# Recognizing a toxin surface of mixed chemistry

A surface that mixes aromatic rings, aliphatic patches and charges of both signs asks a binder to cover the nonpolar parts without stranding the polar ones. The target here, the toxin component of a gammaproteobacterial toxin-antitoxin system, has such a surface. Its first helix displays W11 and F14 among lysines and glutamates, and a neighboring sheet offers I94, L103 and L105.

Target sequence: MCNKAAAILKWLEFTEESVILINSRDGFMNWAVSSRSAKNNGAFFKTKKNIIEIPEQSLASNNLVLEEKNGEKVQANIWFPYAHKDASVIEYKITSERFDHILTLILLPRNLKVWKPKDLN

The starting design is an 81-residue minibinder: MEKLIVEMIVKKKNKKISARMYVDDNGKLYAEYYDENGELIYVDPDGDITFYLLYLLYARRGAKLKKKKDGDVTIFEFDLN

Computed backbone of the complex, before any changes:
């Protein structure tokens, strides 16, 4: 038996899409898991070693949007600062009242690369 | 007694992964997640929202979806080439 993030990761191994599933509470990520395509394109969050805030301009941070089950197109650089300014991702949001957290799914274009510049820090 | 209500299966070549949604004695939804070997790997007490997002992922991909019934259980099969 493994934890939820590990189980979701196994499920994401079946898709060729670039997707990230993010669990957050009080504006901070509890965990995030990326598909293989997303990882290869630099779309991942190192939540085990870092405290990572949900971007202020995201649906996930918007208290006026309790859920978005159909997907909303948002600028990719909201979630990935180094993404091309004209690139977009699709953001889904569902709030768990029972467990007081938010689940976010980010769907990226397959060819969108968002790696940080190679120089430092 | 918990009752199985939905099963979701994703197939790719000779591999598959599955999840099952149950309603417990209190009317709460939970989900079981299985690996490629059919072994239970996670029980999600908040199962309906994660289960739903995984359904959306595969349904929007344009995968071949087969919806069928087995008694009171609804089965979603996604076949990836």
């Amino acid at each position: 038996m493994c934890n939820k993030a590990a189980a979701i990761l196994k499920w994401l191994e079946f898709t060729e899409e670039s997707v990230i599933l993010i669990n957050s509470r009080d504006g901070f990520m509890n965990w995030a898991v990326s598909s293989r395509s997303a990882k290869n394109n630099g779309a991942f969050f190192k939540t085990k070693k870092n405290i990572i805030e949900i971007p202020e301009q995201s649906l996930a941070s918007n208290n006026l949007v309790l859920e978005e089950k159909n997907g909303e197109k948002v600028q990719a650089n909201i979630w990935f600062p180094y993404a091309h300014k004209d690139a977009s991702v699709i953001e889904y949001k569902i709030t768990s009242e029972r467990f007081d957290h938010i689940l976010t799914l980010i769907l990226l274009p397959r060819n969108l690369k968002v790696w940080k510049p190679k120089d430092l820090n | 007694m918990e009752k199985l209500i939905v099963e979701m299966i994703v197939k790719k070549k000779n591999k598959k992964i599955s999840a099952r949604m149950y309603v417990d004695d209190n009317g709460k939804l939970y989900a079981e997640y299985y690996d490629e070997n059919g072994e239970l790997i996670y029980v999600d007490p908040d199962g309906d929202i994660t289960f739903y997002l995984l359904y959306l992922l595969y349904a929007r991909r344009g995968a071949k979806l087969k919806k069928k019934k087995d008694g009171d259980v609804t089965i979603f099969e996604f076949d990836l080439n």

All structures and binding outcomes here are computed predictions, and none comes from an assay. Each round makes swaps in the template, the best design so far, which changes only where stated. Swapped residues belong to the binder, and the residues they touch belong to the target.

## Around the target's first helix

Round 1 pairs I17L with T50V. Strand residue I17 rests on target K10, W11 and F14, while helix residue T50 hydrogen-bonds to K4 and touches I8. Predicted binding is much weaker. L17 keeps the same partners, and V50 touches I8 and L103 but has no hydroxyl for K4. Either that lost bond or leucine's different branching could be responsible.

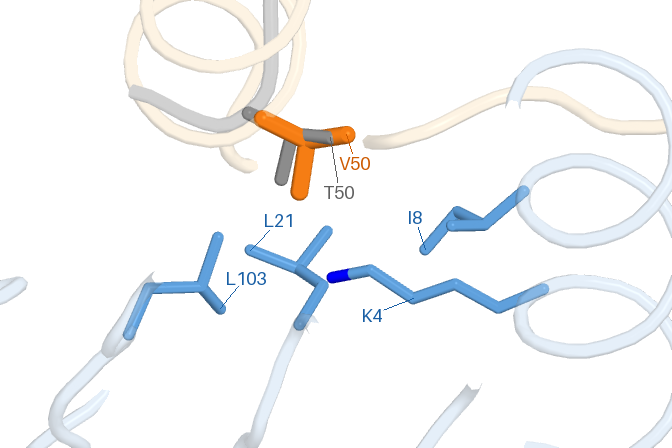
T50V near target K4, I8 and L103, with the old side chain gray, the new one orange and target residues blue. These views use one predicted model apiece and draw its polar contacts as dashes; some don't hold up in repeat predictions, and the text doesn't count them.

Round 2 makes V10L and Y42S, both in strands. V10 touches target W11 and F14, and Y42 covers N3, K4 and A7. Predicted affinity falls. L10 retains both rings as partners. S42 hydrogen-bonds to the K4 backbone but leaves A7, and binder I41 loses its backbone bond to target C2, suggesting a looser hold on the target's N-terminus.

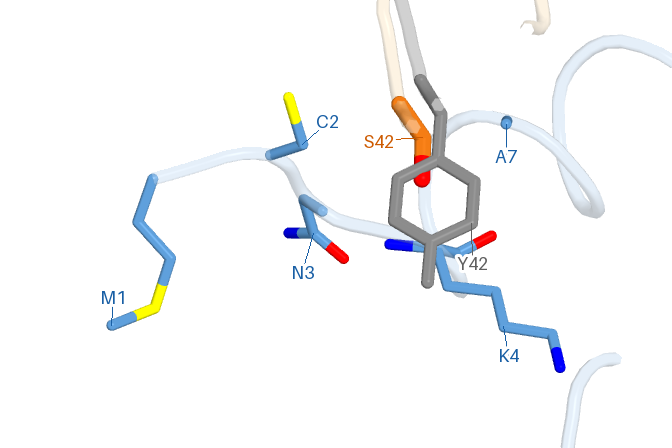
Y42S beside target C2, N3, K4 and A7.

Round 3 tries K15R and K28N, where the strand lysines touch target F14 and R98, respectively. Computed binding goes up, and both swaps enter the template. R15 stays on F14 and adds a salt bridge to E13, while N28 still meets R98. The new ion pair and the removal of a positive charge beside R98 may both help.

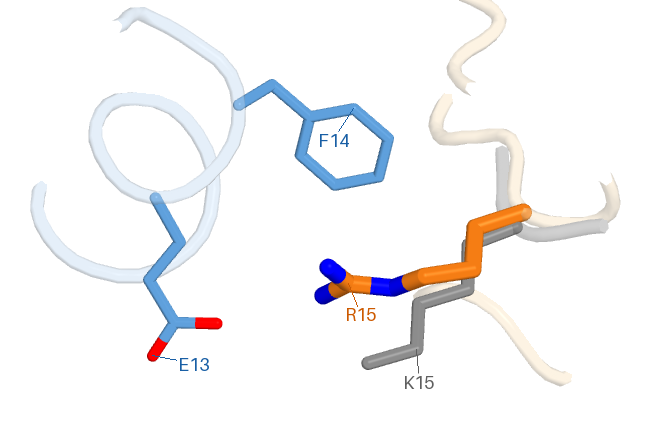
K15R beside target E13 and F14.

## Strands and helix on the two target faces

Round 4 combines I17L with L56I. I17 spans target K10, W11 and F14, and helix residue L56 touches K69 and Y92. Predicted binding is reduced. L17 loses K10, I56 loses K69, and binder Y58 no longer packs against target W11. Both designs with L17 fare worse, hinting that isoleucine's shape fits better.

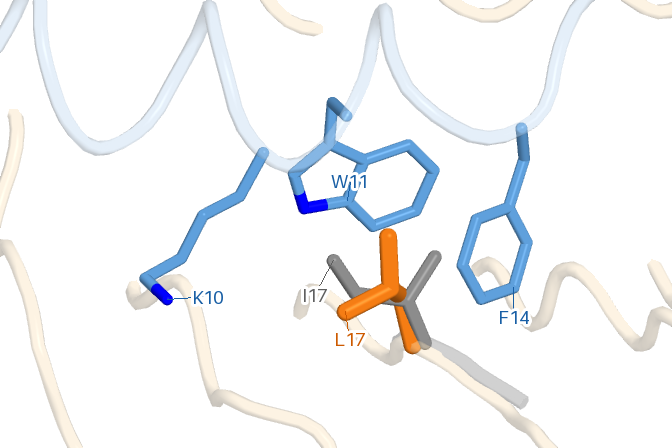
I17L beside target K10, W11 and F14.

In round 5, L56I accompanies I49M. L56 meets target K69 and Y92, and I49, on the same helix, lies against I94, S96 and L103. Predicted binding is essentially unchanged. M49 adds T95, while I56 keeps only Y92. Unless the effects cancel, both positions accept another nonpolar shape, which points toward I17L as the cost in round 4.

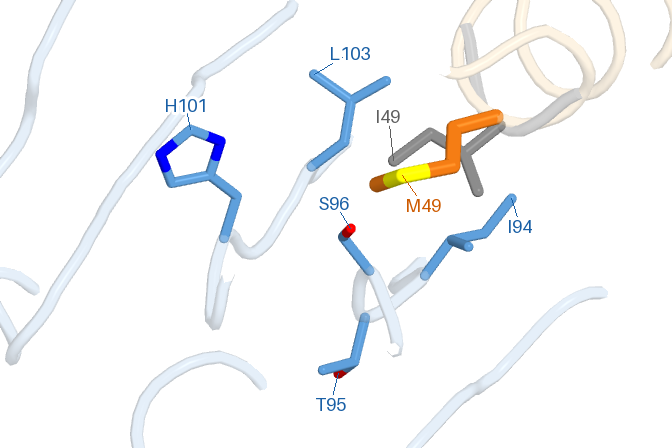
I49M against target I94, T95, S96 and L103.

## The aromatic pair and the polar contacts

Round 6 introduces M8S and Y58K. Strand residue M8 touches target W11; helix residue Y58 lies against W11, F14 and T15 and hydrogen-bonds to the backbone of W11 and T15. Predicted affinity falls sharply. No reliable bound arrangement emerges, so new contacts cannot be read. Both swaps plausibly strip nonpolar cover from the tryptophan.

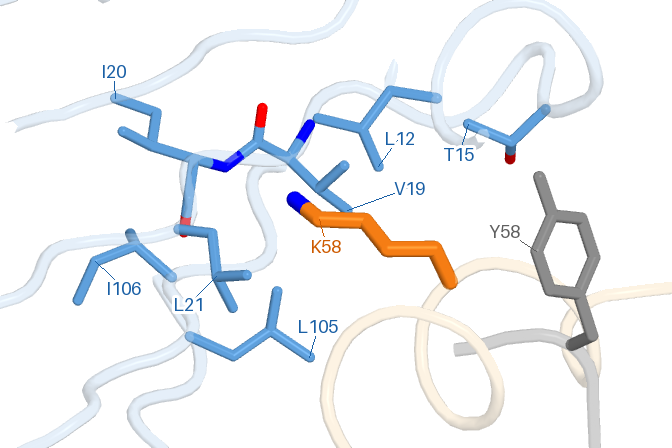
Y58K, laid onto the earlier design's pose, near target L12, T15 and V19.

Round 7 tests K16V and D44W in the strands. K16 only grazes target F14, whereas D44 forms a salt bridge with K4. Computed binding goes down steeply, and the binder's placement becomes uncertain. Trading a charged partner of K4 for a bulky ring is the likelier cause, though K16V is not tested alone.

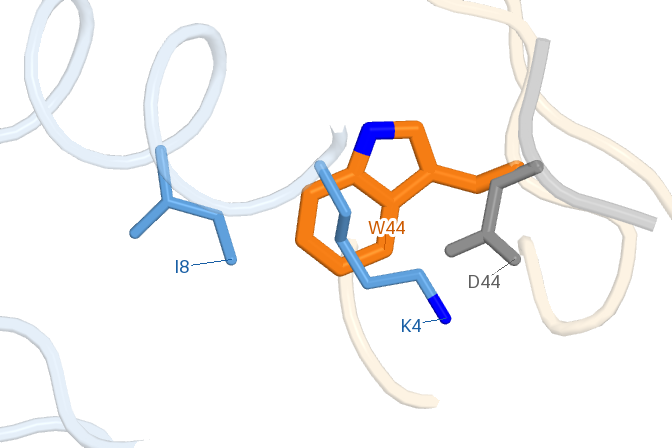
D44W near target K4 and I8.

Round 8 brings V10I and I17Y. Both original residues touch target W11 and F14, and I17 also reaches K10. Predicted binding is far weaker. The new side chains keep these partners, but binder Y58 loses its packing on W11 and binder E36 leaves F14. Extra bulk may disturb the fit around the rings.

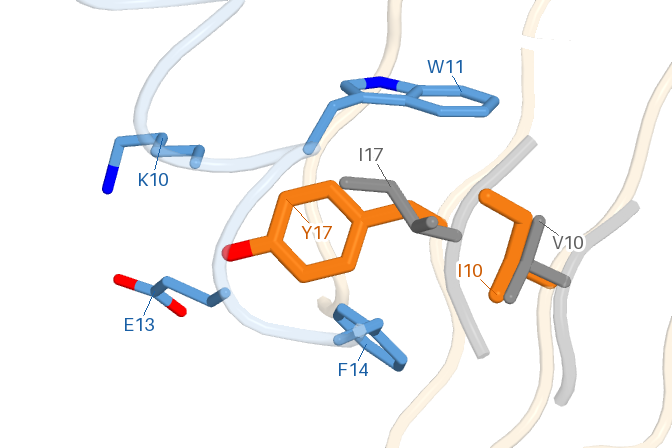
I17Y and V10I beside target K10, W11 and F14.

Round 9 applies Y33F and D44G. Strand residue Y33 touches target W11, and D44 pairs with K4. Predicted affinity drops a long way. F33 still meets W11, but G44 has no lasting contact, and binder D46 loses its hydrogen bond to target S96. Together with round 7, this suggests that the aspartate matters, although the missing tyrosine hydroxyl could contribute.

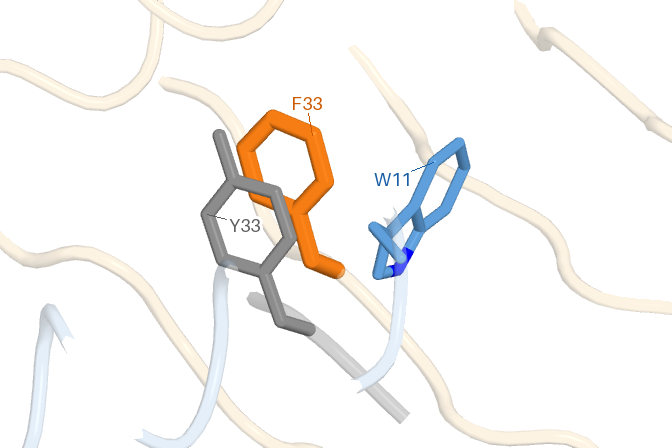
Y33F beside target W11.

## The target's sheet and its borders

Round 10 makes L40M and L53R. Loop residue L40 touches target M1, and helix residue L53 sits among L21, I94, L103 and L105. Predicted binding is greatly reduced, with no dependable model of the complex. Burying arginine's charge in this nonpolar patch probably costs more than the conservative loop change.

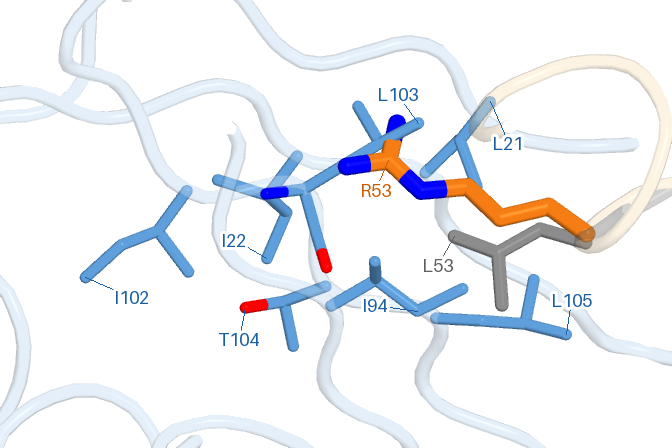
L53R, laid onto the earlier design's pose, among target L21, I94, L103 and L105.

Round 11 joins I17T to D46L. I17 covers target K10, W11 and F14, while loop residue D46 hydrogen-bonds to S96 and H101 and touches F99. Computed binding goes down markedly, leaving the docking unresolved. Threonine offers the rings less nonpolar surface, and leucine cannot make aspartate's hydrogen bonds; either could explain the loss.

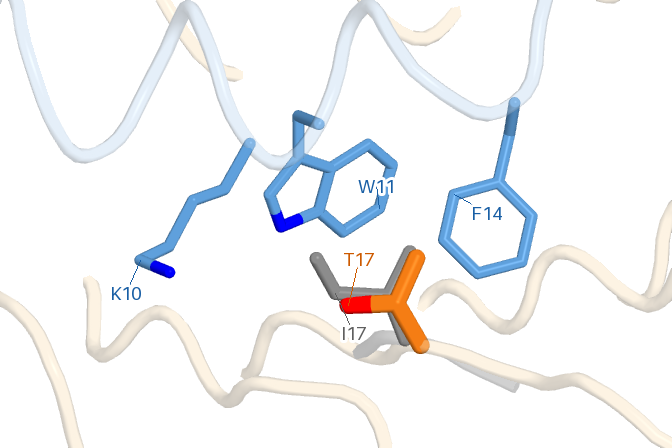
I17T near target K10, W11 and F14.

Round 12 alters the helix with T50D and Y52W. T50 bonds to target K4 and touches I8 and L103, and Y52 meets K69 and I94. Predicted affinity falls heavily, and no trustworthy binding mode appears. Aspartate might pair with K4, but it would bring a charge close to nonpolar side chains. The larger tryptophan may also fit poorly.

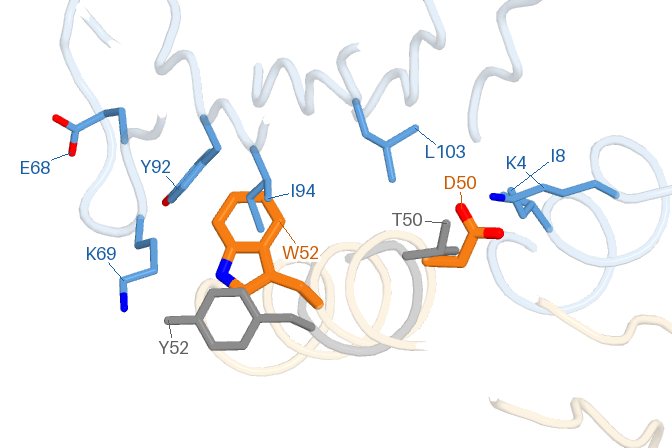
T50D and Y52W, laid onto the earlier design's pose, near target K4, I8, K69, I94 and L103.

## Packing on W11, F14 and Y92

Round 13 couples A19M with L56I. Strand residue A19 touches target W11, and L56 touches K69 and Y92. Predicted binding is improved, and both swaps join the template. M19 rests on W11, I56 keeps Y92, and binder R61 gains a salt bridge to target E17. Since L56I brings no gain in its earlier pairings, methionine filling space beside W11 is the likelier explanation.

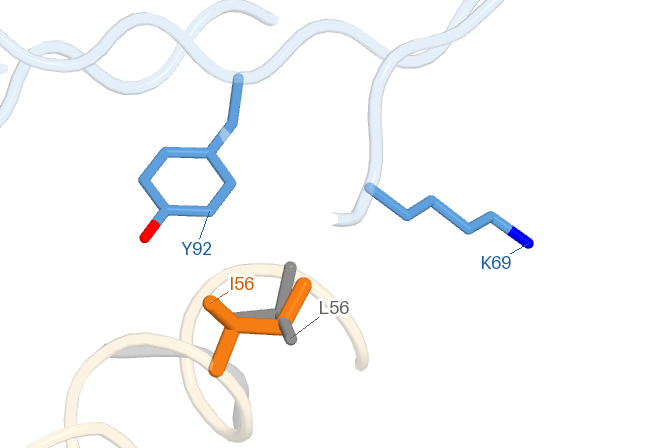
L56I beside target K69 and Y92.

Round 14 puts L53P and Y58M into the helix. L53 contacts target I94, L103 and L105, and Y58 supplies packing and backbone hydrogen bonds around W11 and T15. Predicted binding is very much weaker, and the binder finds no convincing position. Proline probably distorts the helix, while methionine lacks both tyrosine's ring and its hydroxyl.

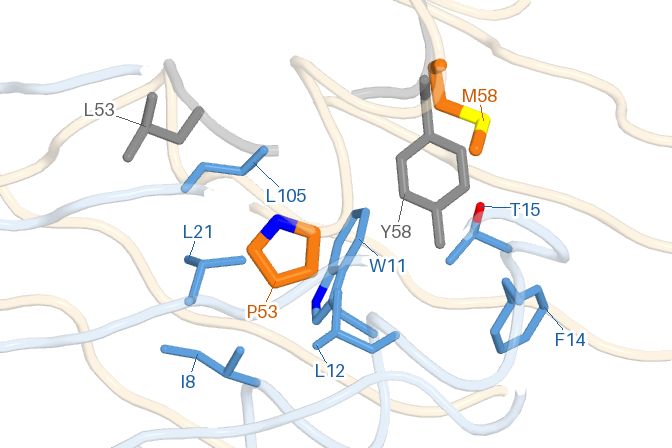
L53P and Y58M, laid onto the earlier design's pose, near target W11, F14, T15 and L105.

Round 15 tries V10I with E36F. V10 touches target W11 and F14; loop residue E36 touches F14 and lies near the like-charged E13. Computed binding goes down substantially. I10 keeps its partners and F36 contacts E13 and F14, but binder R15 loses its bridge to E13. That loss, or crowding by I10 as may occur in round 8, could outweigh any relief of repulsion.

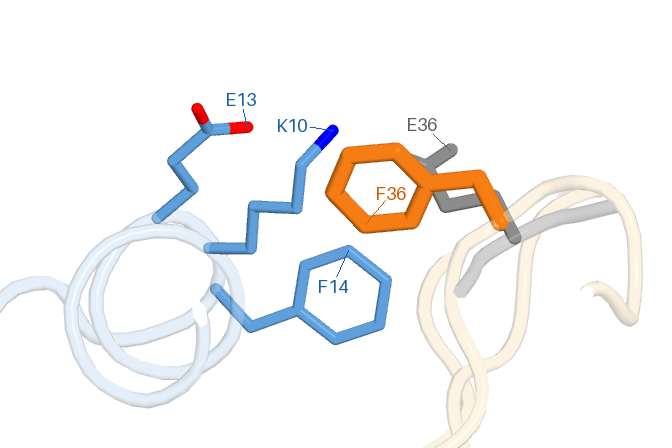
E36F beside target E13 and F14.

Round 16 makes Y33L and L54A. Y33 covers target A7 and W11, and helix residue L54 also meets W11. Predicted affinity falls steeply. L33 keeps only W11, A54 hardly reaches it, and binder L53 loses target L105. Despite new hydrogen bonds elsewhere, the smaller side chains probably leave the tryptophan poorly enclosed.

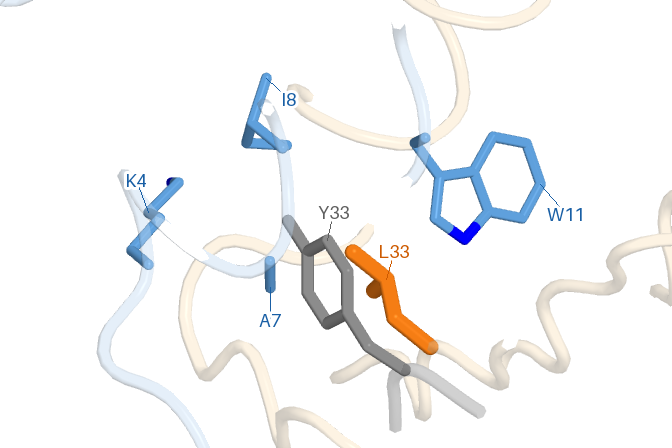
Y33L near target A7 and W11.

Round 17 tests P45I and R60K. Loop residue P45 touches target F99 and bonds through its backbone to R98, while helix residue R60 touches L107. Predicted binding stays about level. I45 preserves both interactions, and K60 shifts to Y92. A backbone bond can survive a change of side chain, which may explain the tolerance at position 45.

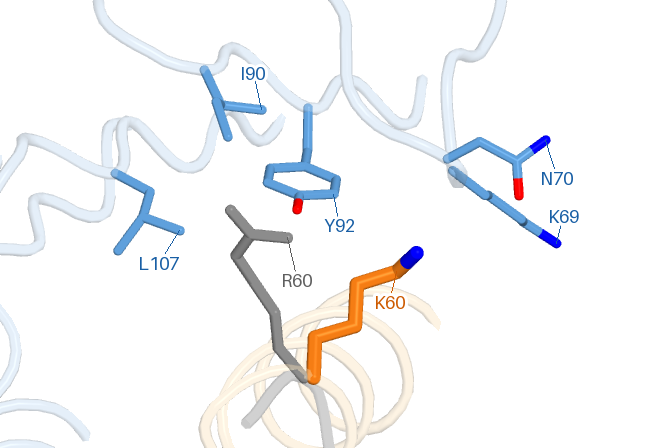
R60K near target Y92 and L107.

## What this target wants

The best design comes from round 13 and carries K15R, A19M, K28N and L56I. It has stronger predicted binding than the start and a confidently modelled interface.

Final sequence: MEKLIVEMIVKKKNRKISMRMYVDDNGNLYAEYYDENGELIYVDPDGDITFYLLYILYARRGAKLKKKKDGDVTIFEFDLN

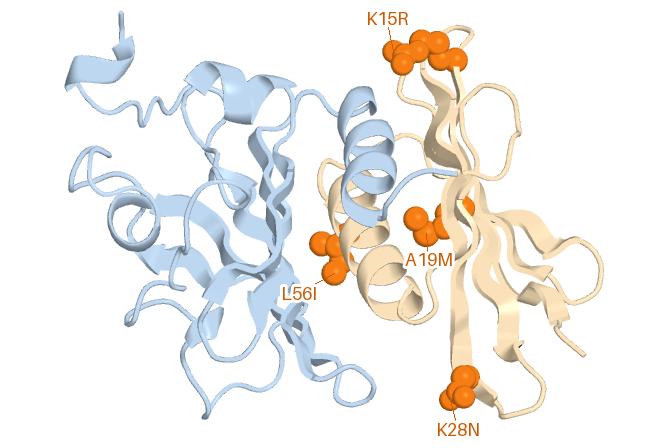
The final complex, with the target pale blue, the binder pale orange and side chains that differ from the start as orange spheres.

The predictions favor a closely fitted nonpolar enclosure for target W11 and F14, built from binder M8, V10, I17, M19, Y33, L54 and Y58. Position 19 accommodates methionine, whereas every design that changes 10 or 17 fares worse. Against the target's sheet they favor leucine at 53, flanked by nonpolar residues at 49 and 56, where shape seems less critical.

Around this core they favor matched polar groups: binder D44 and T50 for target K4, D46 for S96 and H101, R15 for E13, and neutral N28 beside R98. Binder Y42 covers the start of the target's first helix, and Y58 bonds to the backbone at its end. Because the swaps come in pairs, these preferences remain inferences. The changes to avoid are charges on nonpolar patches, proline within the binder's helix, crowding or uncovering W11, and removing the partners of the target's polar groups.